# Mutating a minibinder against a Nitrososphaeria phosphoribosyltransferase

A phenylalanine in a loop of a phosphoribosyltransferase from Nitrososphaeria offers a broad, nonpolar ring for another protein to rest against. This enzyme is the target, and the starting design is a 70-residue minibinder that sits over the ring.

Target sequence: MDISFKKNLKCTDKEIILNWNDIDKLIECICRKIKIKLENVLKEYEIIAITNGGIIPATIISYSLGINIINLFPIINKKIIHEKMPFFDKTKRYLLIDEIYDTGKTFKKTSRCLKLINHLDIFLVKRYNTNSSNNQIYGKILDDHRWVVFPWEKTVIN

Starting binder sequence: GIELKRLSKNKIGLRLEADDDASNKDDLVILYIVVDLEKFRDNEEEFRKDLSGFSDELVEEAIKKLKELD

Here is the predicted structure of the unmutated complex.
Amino acid sequence: MDISFKKNLKCTDKEIILNWNDIDKLIECICRKIKIKLENVLKEYEIIAITNGGIIPATIISYSLGINIINLFPIINKKIIHEKMPFFDKTKRYLLIDEIYDTGKTFKKTSRCLKLINHLDIFLVKRYNTNSSNNQIYGKILDDHRWVVFPWEKTVIN
Amino acid sequence: GIELKRLSKNKIGLRLEADDDASNKDDLVILYIVVDLEKFRDNEEEFRKDLSGFSDELVEEAIKKLKELD
């Protein structure tokens, strides 16, 4: 558990509330880890953003790393929208991005469709330290059951 | 099932859906991959190897349909 990160978060009885400064710190951490892991091959990567929660993190990471191509993996109401699915190239490398790893169900669904596709799993926060994999890169583990509110989800925060 | 979509002269989008044994529809395996027709012609065995998790019948039907587009 990252006690330092948790102490600096705005929390209510029911919610953990992330502001844009929190997002900046998480993305800095994630981009540093990506650069260390990938180094010279980073330029060969494209992004797959899981909709919609992954779109904003993916866009910021795209600009931070200089990765220009973002593909969308369309999930609405926890369902894959097969009619909108792009085709993926097994000769390419991808960063699969969402905002949170909670139970892992979303990443499990996407991994089935991406079976032949070379990808790393990227998320800003992980709720608990479960289902660890060398293919995961994230900012912080929350170790907390409360609902996570991202700054792009509420207009009345800040 | 099998769906093909021409993406360019030499690139075909392949959607390949496996029929799991009457299990949960949420557990269906569906692939959305690009097939490069030049590479497919040169190494059909690699294509079969990539799809080894699907039935031989489905893979052979996909190969037949790809050859018909070429």

All structures and binding changes here are computed rather than measured, reflecting how a structure prediction model judges each variant's interface.

The ring belongs to target Phe87 and is met by binder Lys5, Leu7, Tyr32 and Val34. The last two lie on the binder's third strand and form backbone hydrogen bonds with target Phe88, while Leu31 and Ile33 of the same strand touch target Leu116. Binder Glu46 and Asp50 form salt bridges with target Lys90, as binder Asp27 does with target Arg112.

Each trial mutates the working design, meaning the best binder so far. Residues numbered 80 or above belong to the target, and all others mentioned belong to the binder.

## Trial 1: Leu14→Glu/Leu31→Tyr

The Leu14→Glu/Leu31→Tyr variant is predicted to bind far less tightly than the starting design. Originally, Leu31 rests against target Leu116, and Leu14, on the second strand, grazes Phe87. The variant cannot be placed reliably, so its contacts are unknown. A charge in nonpolar surroundings or an oversized ring could be responsible.

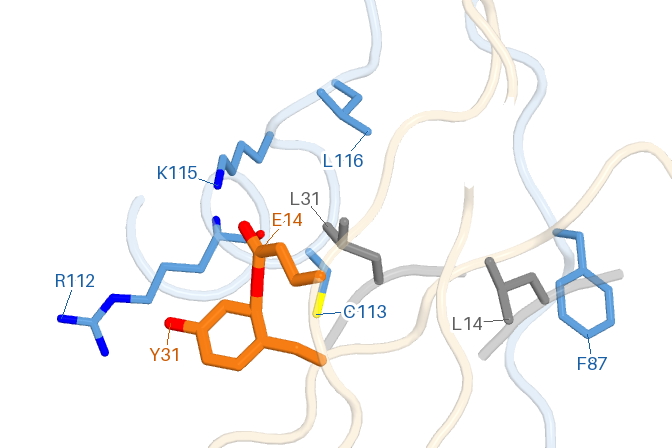
Leu14→Glu/Leu31→Tyr is laid onto the earlier pose near target Phe87 and Leu116, with old side chains gray, new ones orange and target residues blue. Here and below, any dashes link polar atoms that lie close in one sampled model; the description keeps to bonds found in a majority of the models.

## Trial 2: Leu31→Gln/Gly53→Phe

The computed verdict on Leu31→Gln/Gly53→Phe is improved binding. Position 31 gives up its contact with target Leu116, but the glutamine hydrogen-bonds to the backbone of Arg112 and Lys115 and lies against Cys113 and Lys115. In a binder loop, Phe53 covers Lys115 and Leu116, where glycine hardly reached Lys115.

An amide plausibly suits the backbone groups exposed where a target helix ends, and the ring adds nonpolar contact. Their shares of the gain cannot be separated, and both enter the working design.

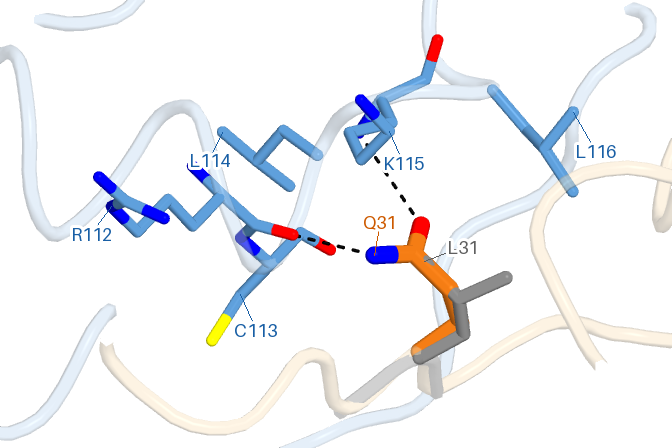
Leu31→Gln is shown beside target Arg112, Cys113, Lys115 and Leu116.

## Trial 3: Tyr32→Phe/Phe53→Gln

At a glance, Tyr32→Phe/Phe53→Gln seems to hurt predicted binding severely. Tyr32 normally hydrogen-bonds to target His82 and nestles against Met85, Phe87 and Cys113. The variant, which finds no dependable docking position, lacks both the tyrosine hydroxyl and the ring over Lys115 and Leu116. Either loss may matter, and the pair is dropped.

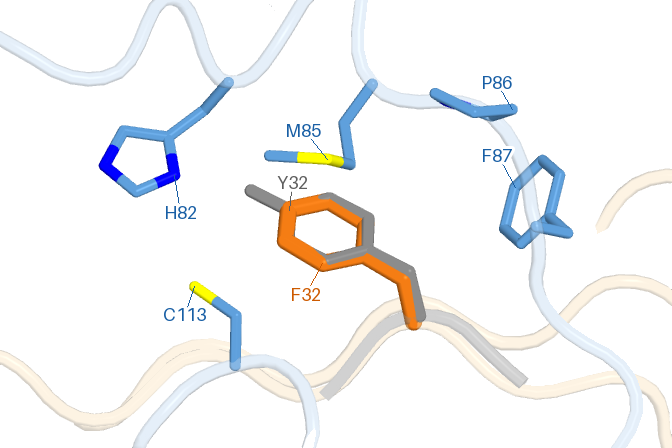
Tyr32→Phe is shown among target His82, Met85, Phe87 and Cys113.

## Trial 4: Ile63→Val

If Ile63→Val is introduced, the expected verdict for binding is no change. Neither side chain, in the third helix, keeps a contact with the target. Elsewhere, Gln31 gains a hydrogen bond to the backbone of target Leu116 and touches that residue, while Glu46 loses its salt bridge to Lys90. These shifts may offset each other, and Ile63 stays.

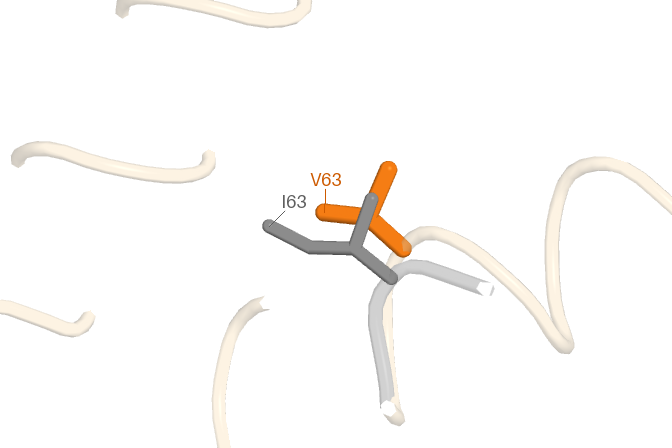
Ile63→Val is shown with no target residue close enough to draw.

## Trial 5: Leu14→Lys/Val34→Ala

If Leu14→Lys/Val34→Ala is introduced into the binder, binding is predicted to weaken greatly. Val34 lies along target Phe87, Phe88 and Asp89, with Leu14 at the fringe of Phe87. The variant's placement is too uncertain to show new contacts. Alanine would cover less surface, and lysine might unsettle the second strand, so either could be at fault. Neither is kept.

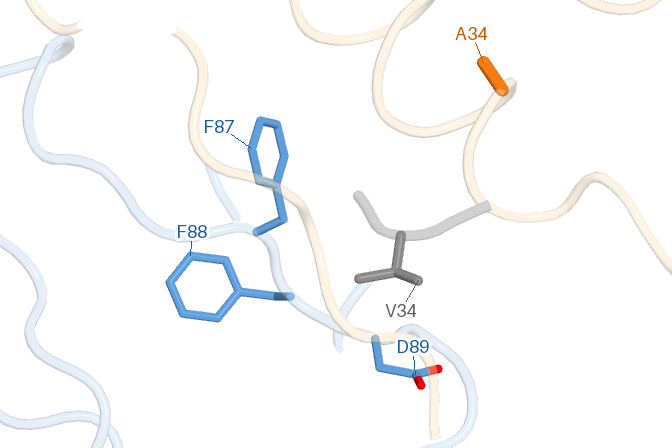
Val34→Ala is laid onto the earlier pose beside target Phe87, Phe88 and Asp89.

## Trial 6: Val29→Gly/Ile33→Leu

The Val29→Gly/Ile33→Leu variant may well bind more tightly than the working design, according to the prediction. Loop residue Val29 only brushes target Arg112 and Lys115, and glycine makes no lasting contact. Leu33 meets Leu116 as isoleucine did. Nearby, Ile30 regains contact with His82, while Gln31 stops leaning on Lys115.

Glycine may let the loop relax, or leucine's shape may fit better. Both mutations are carried forward.

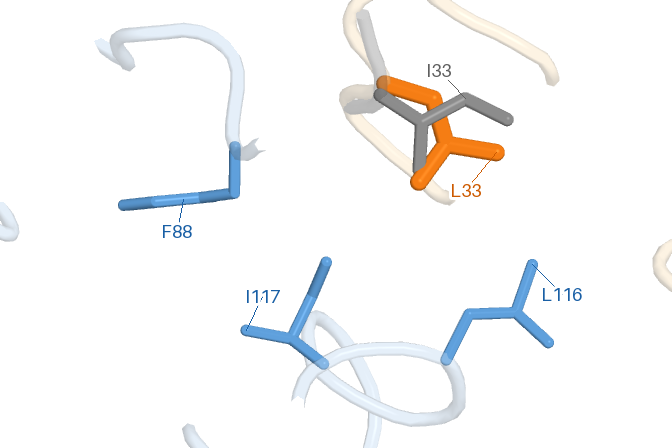
Ile33→Leu is shown with target Phe88, Leu116 and Ile117.

## Trial 7: Val34→Tyr

The modelled verdict on Val34→Tyr is reduced binding. Tyrosine preserves valine's contacts with target Phe87, Phe88 and Asp89, including the backbone pairing. The losses lie elsewhere: Tyr32 leaves Cys113, Asp50 leaves Leu116, and the salt bridge from Glu46 to Lys90 breaks. The rigid ring may nudge the whole binder out of position, and Val34 stays.

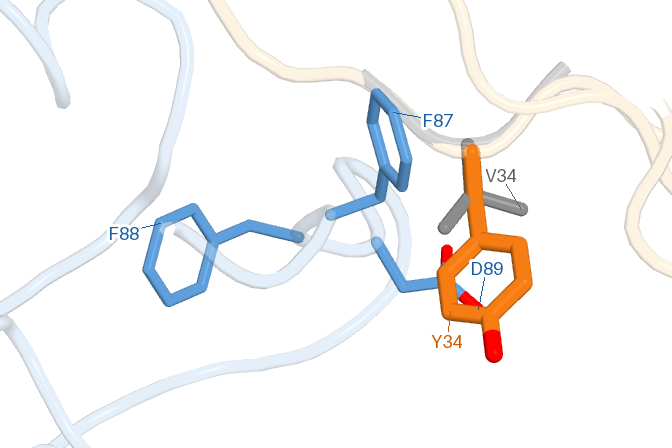
Val34→Tyr is shown against target Phe87, Phe88 and Asp89.

## Trial 8: Gly13→Met/Leu33→Met

In brief, Gly13→Met/Leu33→Met seems to hurt computed binding badly. Gly13, on the second strand, is just within reach of target Phe87, and Leu33 sits against Leu116. With the methionines, no trustworthy arrangement emerges. There may be no room for a side chain at 13, or flexible methionine may fit poorly at 33. The pair is discarded.

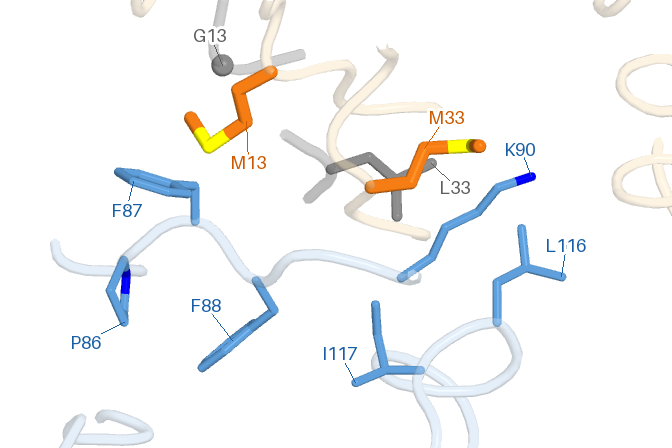
Gly13→Met/Leu33→Met is shown near target Phe87, Phe88 and Leu116.

## Trial 9: Leu33→Gln

If Leu33→Gln is introduced, the predicted verdict for binding is severe impairment. Glutamine still touches target Leu116, but Gln31 loses contact with Cys113, and a salt bridge gained between Asp27 and Arg112 does not compensate. The likely cost is burying a polar amide against a nonpolar side chain, which cannot replace the amide's hydrogen bonds to water. Leu33 is retained.

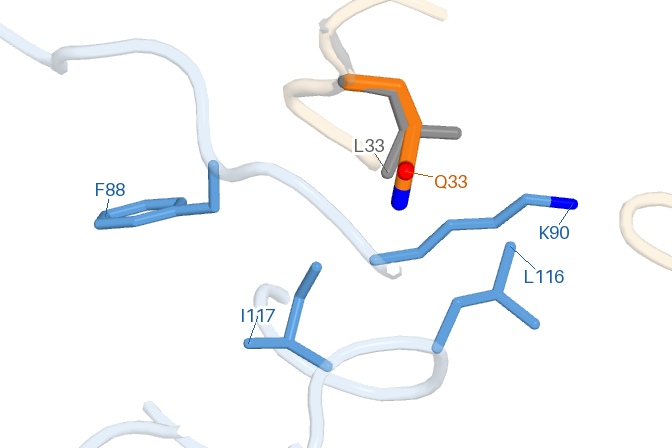
Leu33→Gln is shown with target Phe88, Lys90, Leu116 and Ile117.

## Trial 10: Ile30→Leu/Tyr32→Ile

If Ile30→Leu/Tyr32→Ile enters the binder, binding is expected to weaken sharply. Both original residues contact target His82, and Tyr32 also spans Met85, Phe87 and Cys113. The variant has no convincing bound position and is set aside. Isoleucine lacks tyrosine's ring and hydroxyl, a plausible cause, although the loop mutation at 30 may contribute.

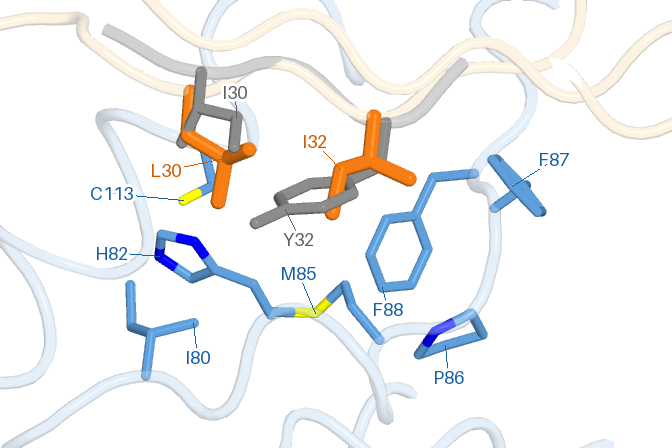
Ile30→Leu/Tyr32→Ile is shown near target His82, Met85, Phe87 and Cys113.

## Trial 11: Leu28→Val

Taken alone, Leu28→Val may well give tighter predicted binding than the working design has. Leu28 only skims target Arg112, whereas valine settles against Lys115. Its neighbors also engage: Asp27 gains a backbone hydrogen bond with Arg112, and Gly29 pairs with that residue backbone to backbone.

Valine branches close to the main chain and may favor a loop shape that presents these groups to the target helix. It joins the working design.

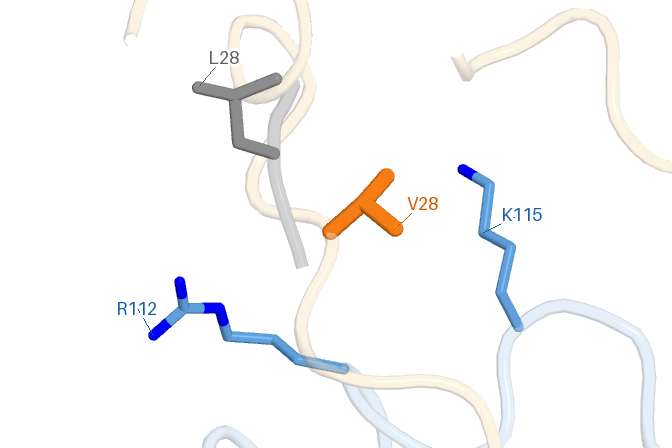
Leu28→Val is shown by target Arg112 and Lys115, with the old binder laid onto the new pose.

## Trial 12: Asp26→Glu/Lys39→Arg

The computed verdict on Asp26→Glu/Lys39→Arg is essentially unchanged binding. Loop residue Asp26 has no stable partner, but the longer glutamate forms a salt bridge with target Lys115. In the first helix, Lys39 grazes Thr91, whereas arginine brings its positive charge near Lys90. Attraction and repulsion may cancel, or both may be minor. Neither mutation is adopted.

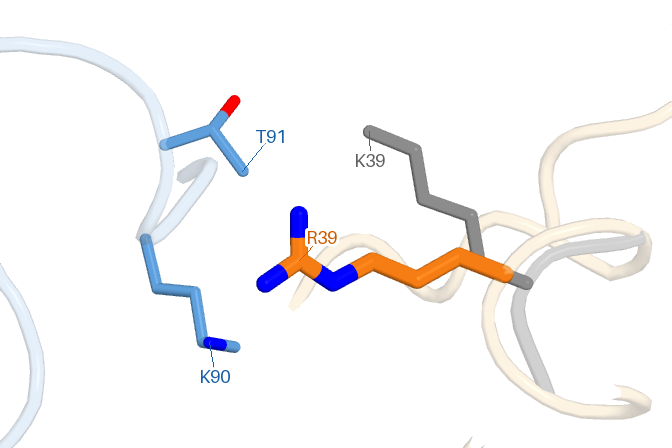
Lys39→Arg is shown near target Lys90 and Thr91.

## Trial 13: Asp26→Glu

On its own, Asp26→Glu seems neutral for predicted binding. The salt bridge to target Lys115 forms again, which suggests that Arg39 was not masking a benefit. Exposed ion pairs often yield little, because water already solvates both charges well. Asp26 stays.

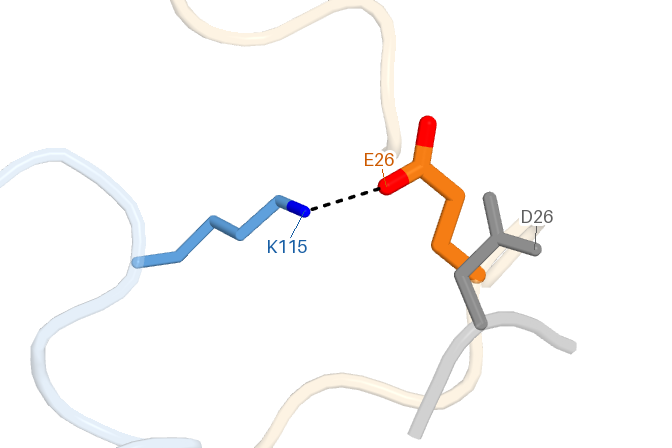
Asp26→Glu is shown with target Lys115.

## Trial 14: Ala18→Pro

If Ala18→Pro is introduced, the modelled verdict for binding is no appreciable change. Neither residue holds a contact with the target. This loop apparently accepts proline's rigidity without profiting from it, and the working design keeps alanine.

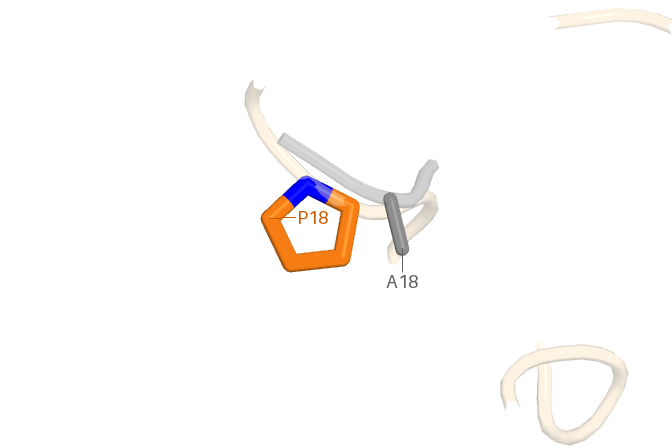
Ala18→Pro is shown with no target residue near enough to appear.

## Trial 15: Ile30→Pro

If Ile30→Pro is placed in the binder, binding is predicted to fall steeply. Proline still touches target His82, but Asp27 loses its backbone hydrogen bond with Arg112, and Asp50 parts from Leu116. Proline restricts the main chain and may distort the loop leading into the third strand. Ile30 remains.

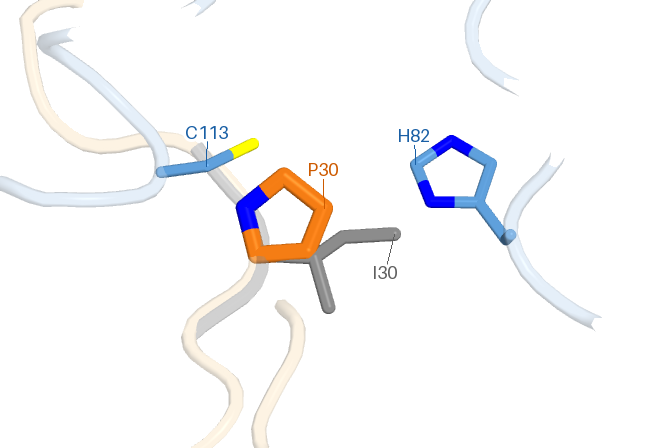
Ile30→Pro is shown beside target His82 and Cys113.

## Trial 16: Gln31→Asp/Tyr32→Leu

The Gln31→Asp/Tyr32→Leu variant is expected to bind far less tightly than the working design. It yields no reliable complex and is not kept. Aspartate is shorter than glutamine and cannot donate hydrogen bonds to the backbone of target Arg112 and Lys115, while leucine cannot reproduce tyrosine's bond to His82. Either deficit could explain the result.

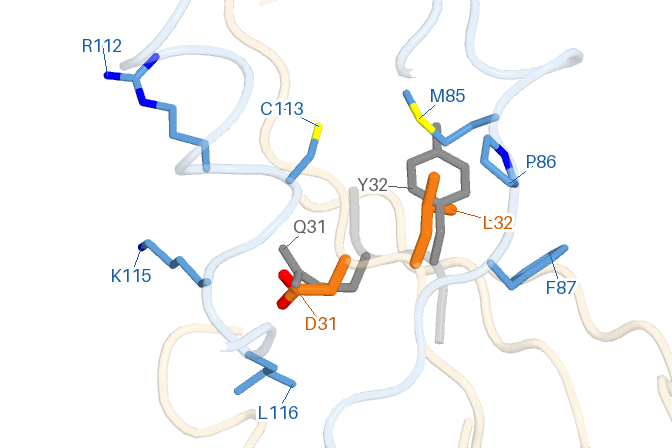
Gln31→Asp/Tyr32→Leu is shown among target Met85, Phe87, Arg112 and Lys115.

## Trial 17: Ile30→His/Val34→Lys

The predicted verdict on Ile30→His/Val34→Lys is roughly unchanged binding. Histidine maintains the contact with target His82, lysine preserves those with Phe87, Phe88 and Asp89, and Val28 gains a backbone hydrogen bond with Arg112. Lysine's flexible hydrocarbon stem may stand in for valine, though opposing effects of the two mutations cannot be excluded. The working design stays as it is.

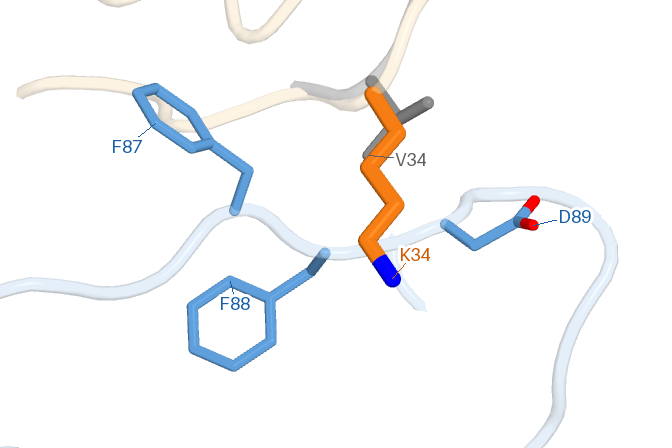
Val34→Lys is shown along target Phe87, Phe88 and Asp89.

## Trial 18: Gln31→Val/Val34→Gln

In short, Gln31→Val/Val34→Gln seems to hurt modelled binding. Gln34 keeps valine's contacts and adds a hydrogen bond to the backbone of target Phe87. Val31, however, loses the bonds to Arg112 and Lys115 and scarcely reaches Cys113 and Leu116.

The adjoining loop also changes partners: Val28 leaves Lys115, Gly29 releases Arg112, and Ile30 trades His82 for Cys113, while binder Arg15 picks up His82. This suggests, without proving, that Gln31 anchors the loop. Both mutations are dropped.

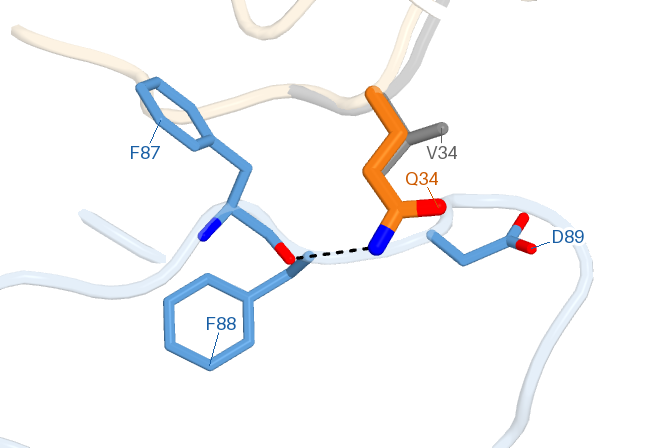
Val34→Gln is shown beside target Phe87, Phe88 and Asp89.

## Trial 19: Leu14→Phe/Asp27→Glu

If Leu14→Phe/Asp27→Glu is introduced, the expected verdict for binding is impairment. Phenylalanine, like leucine, makes only glancing contact with target Phe87. Glu27 loses the backbone hydrogen bond with Arg112 and merely brushes that residue and Lys115. This loss may be the cause, although the ring could also disturb the binder's fold. Neither mutation is kept.

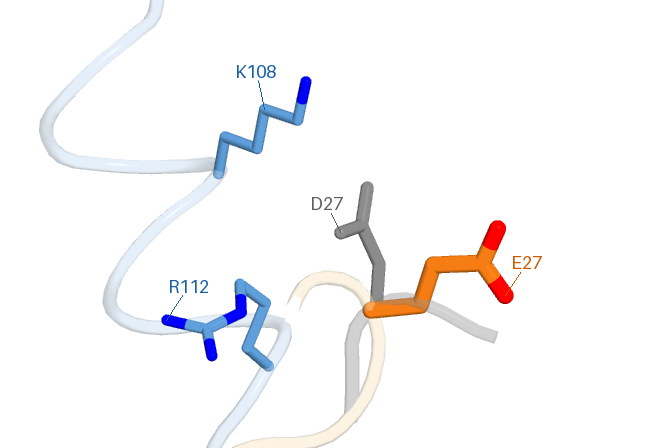
Asp27→Glu is shown near target Lys108 and Arg112.

## Leu28→Val/Val29→Gly/Leu31→Gln/Ile33→Leu/Gly53→Phe

The best design combines the mutations of trials 2, 6 and 11. It is predicted to bind far better than the starting design, and its interface is modelled with confidence.

Final binder sequence: GIELKRLSKNKIGLRLEADDDASNKDDVGIQYLVVDLEKFRDNEEEFRKDLSFFSDELVEEAIKKLKELD

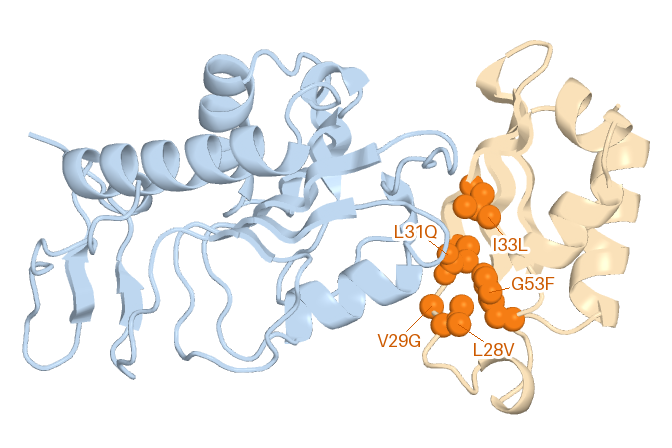
The whole final complex is shown with the target pale blue, the binder pale orange and the side chains that differ from the start as orange spheres.

## What this target wants from a binder

The predictions favor a strand that pairs with the backbone of target Phe88 and presents a particular run of side chains. Position 31 suits an amide that reaches the backbone of Arg112 and Lys115. Position 32 suits tyrosine, against His82, Met85 and Phe87; every replacement fares much worse, though always alongside another mutation. Position 33 calls for a branched nonpolar residue against Leu116. Compact valine serves at 34, where lysine also appears tolerable in the company of His30.

Before the strand, the favored loop has Asp27, Val28 and Gly29 lying along target Arg112 and Lys115, with Ile30 on His82. Farther along the binder, aromatic Phe53 covers Lys115 and Leu116. Lys5 and Leu7 on target Phe87, and acidic Glu46 and Asp50 at Lys90, complete the interface, although no trial mutates them.

The predictions argue against proline at 30, a polar amide at 33 and a bulky ring at 34, and less certainly against charge at 14. They give no reward for an extra salt bridge from position 26, favoring instead close nonpolar contact and hydrogen bonds to the target's backbone.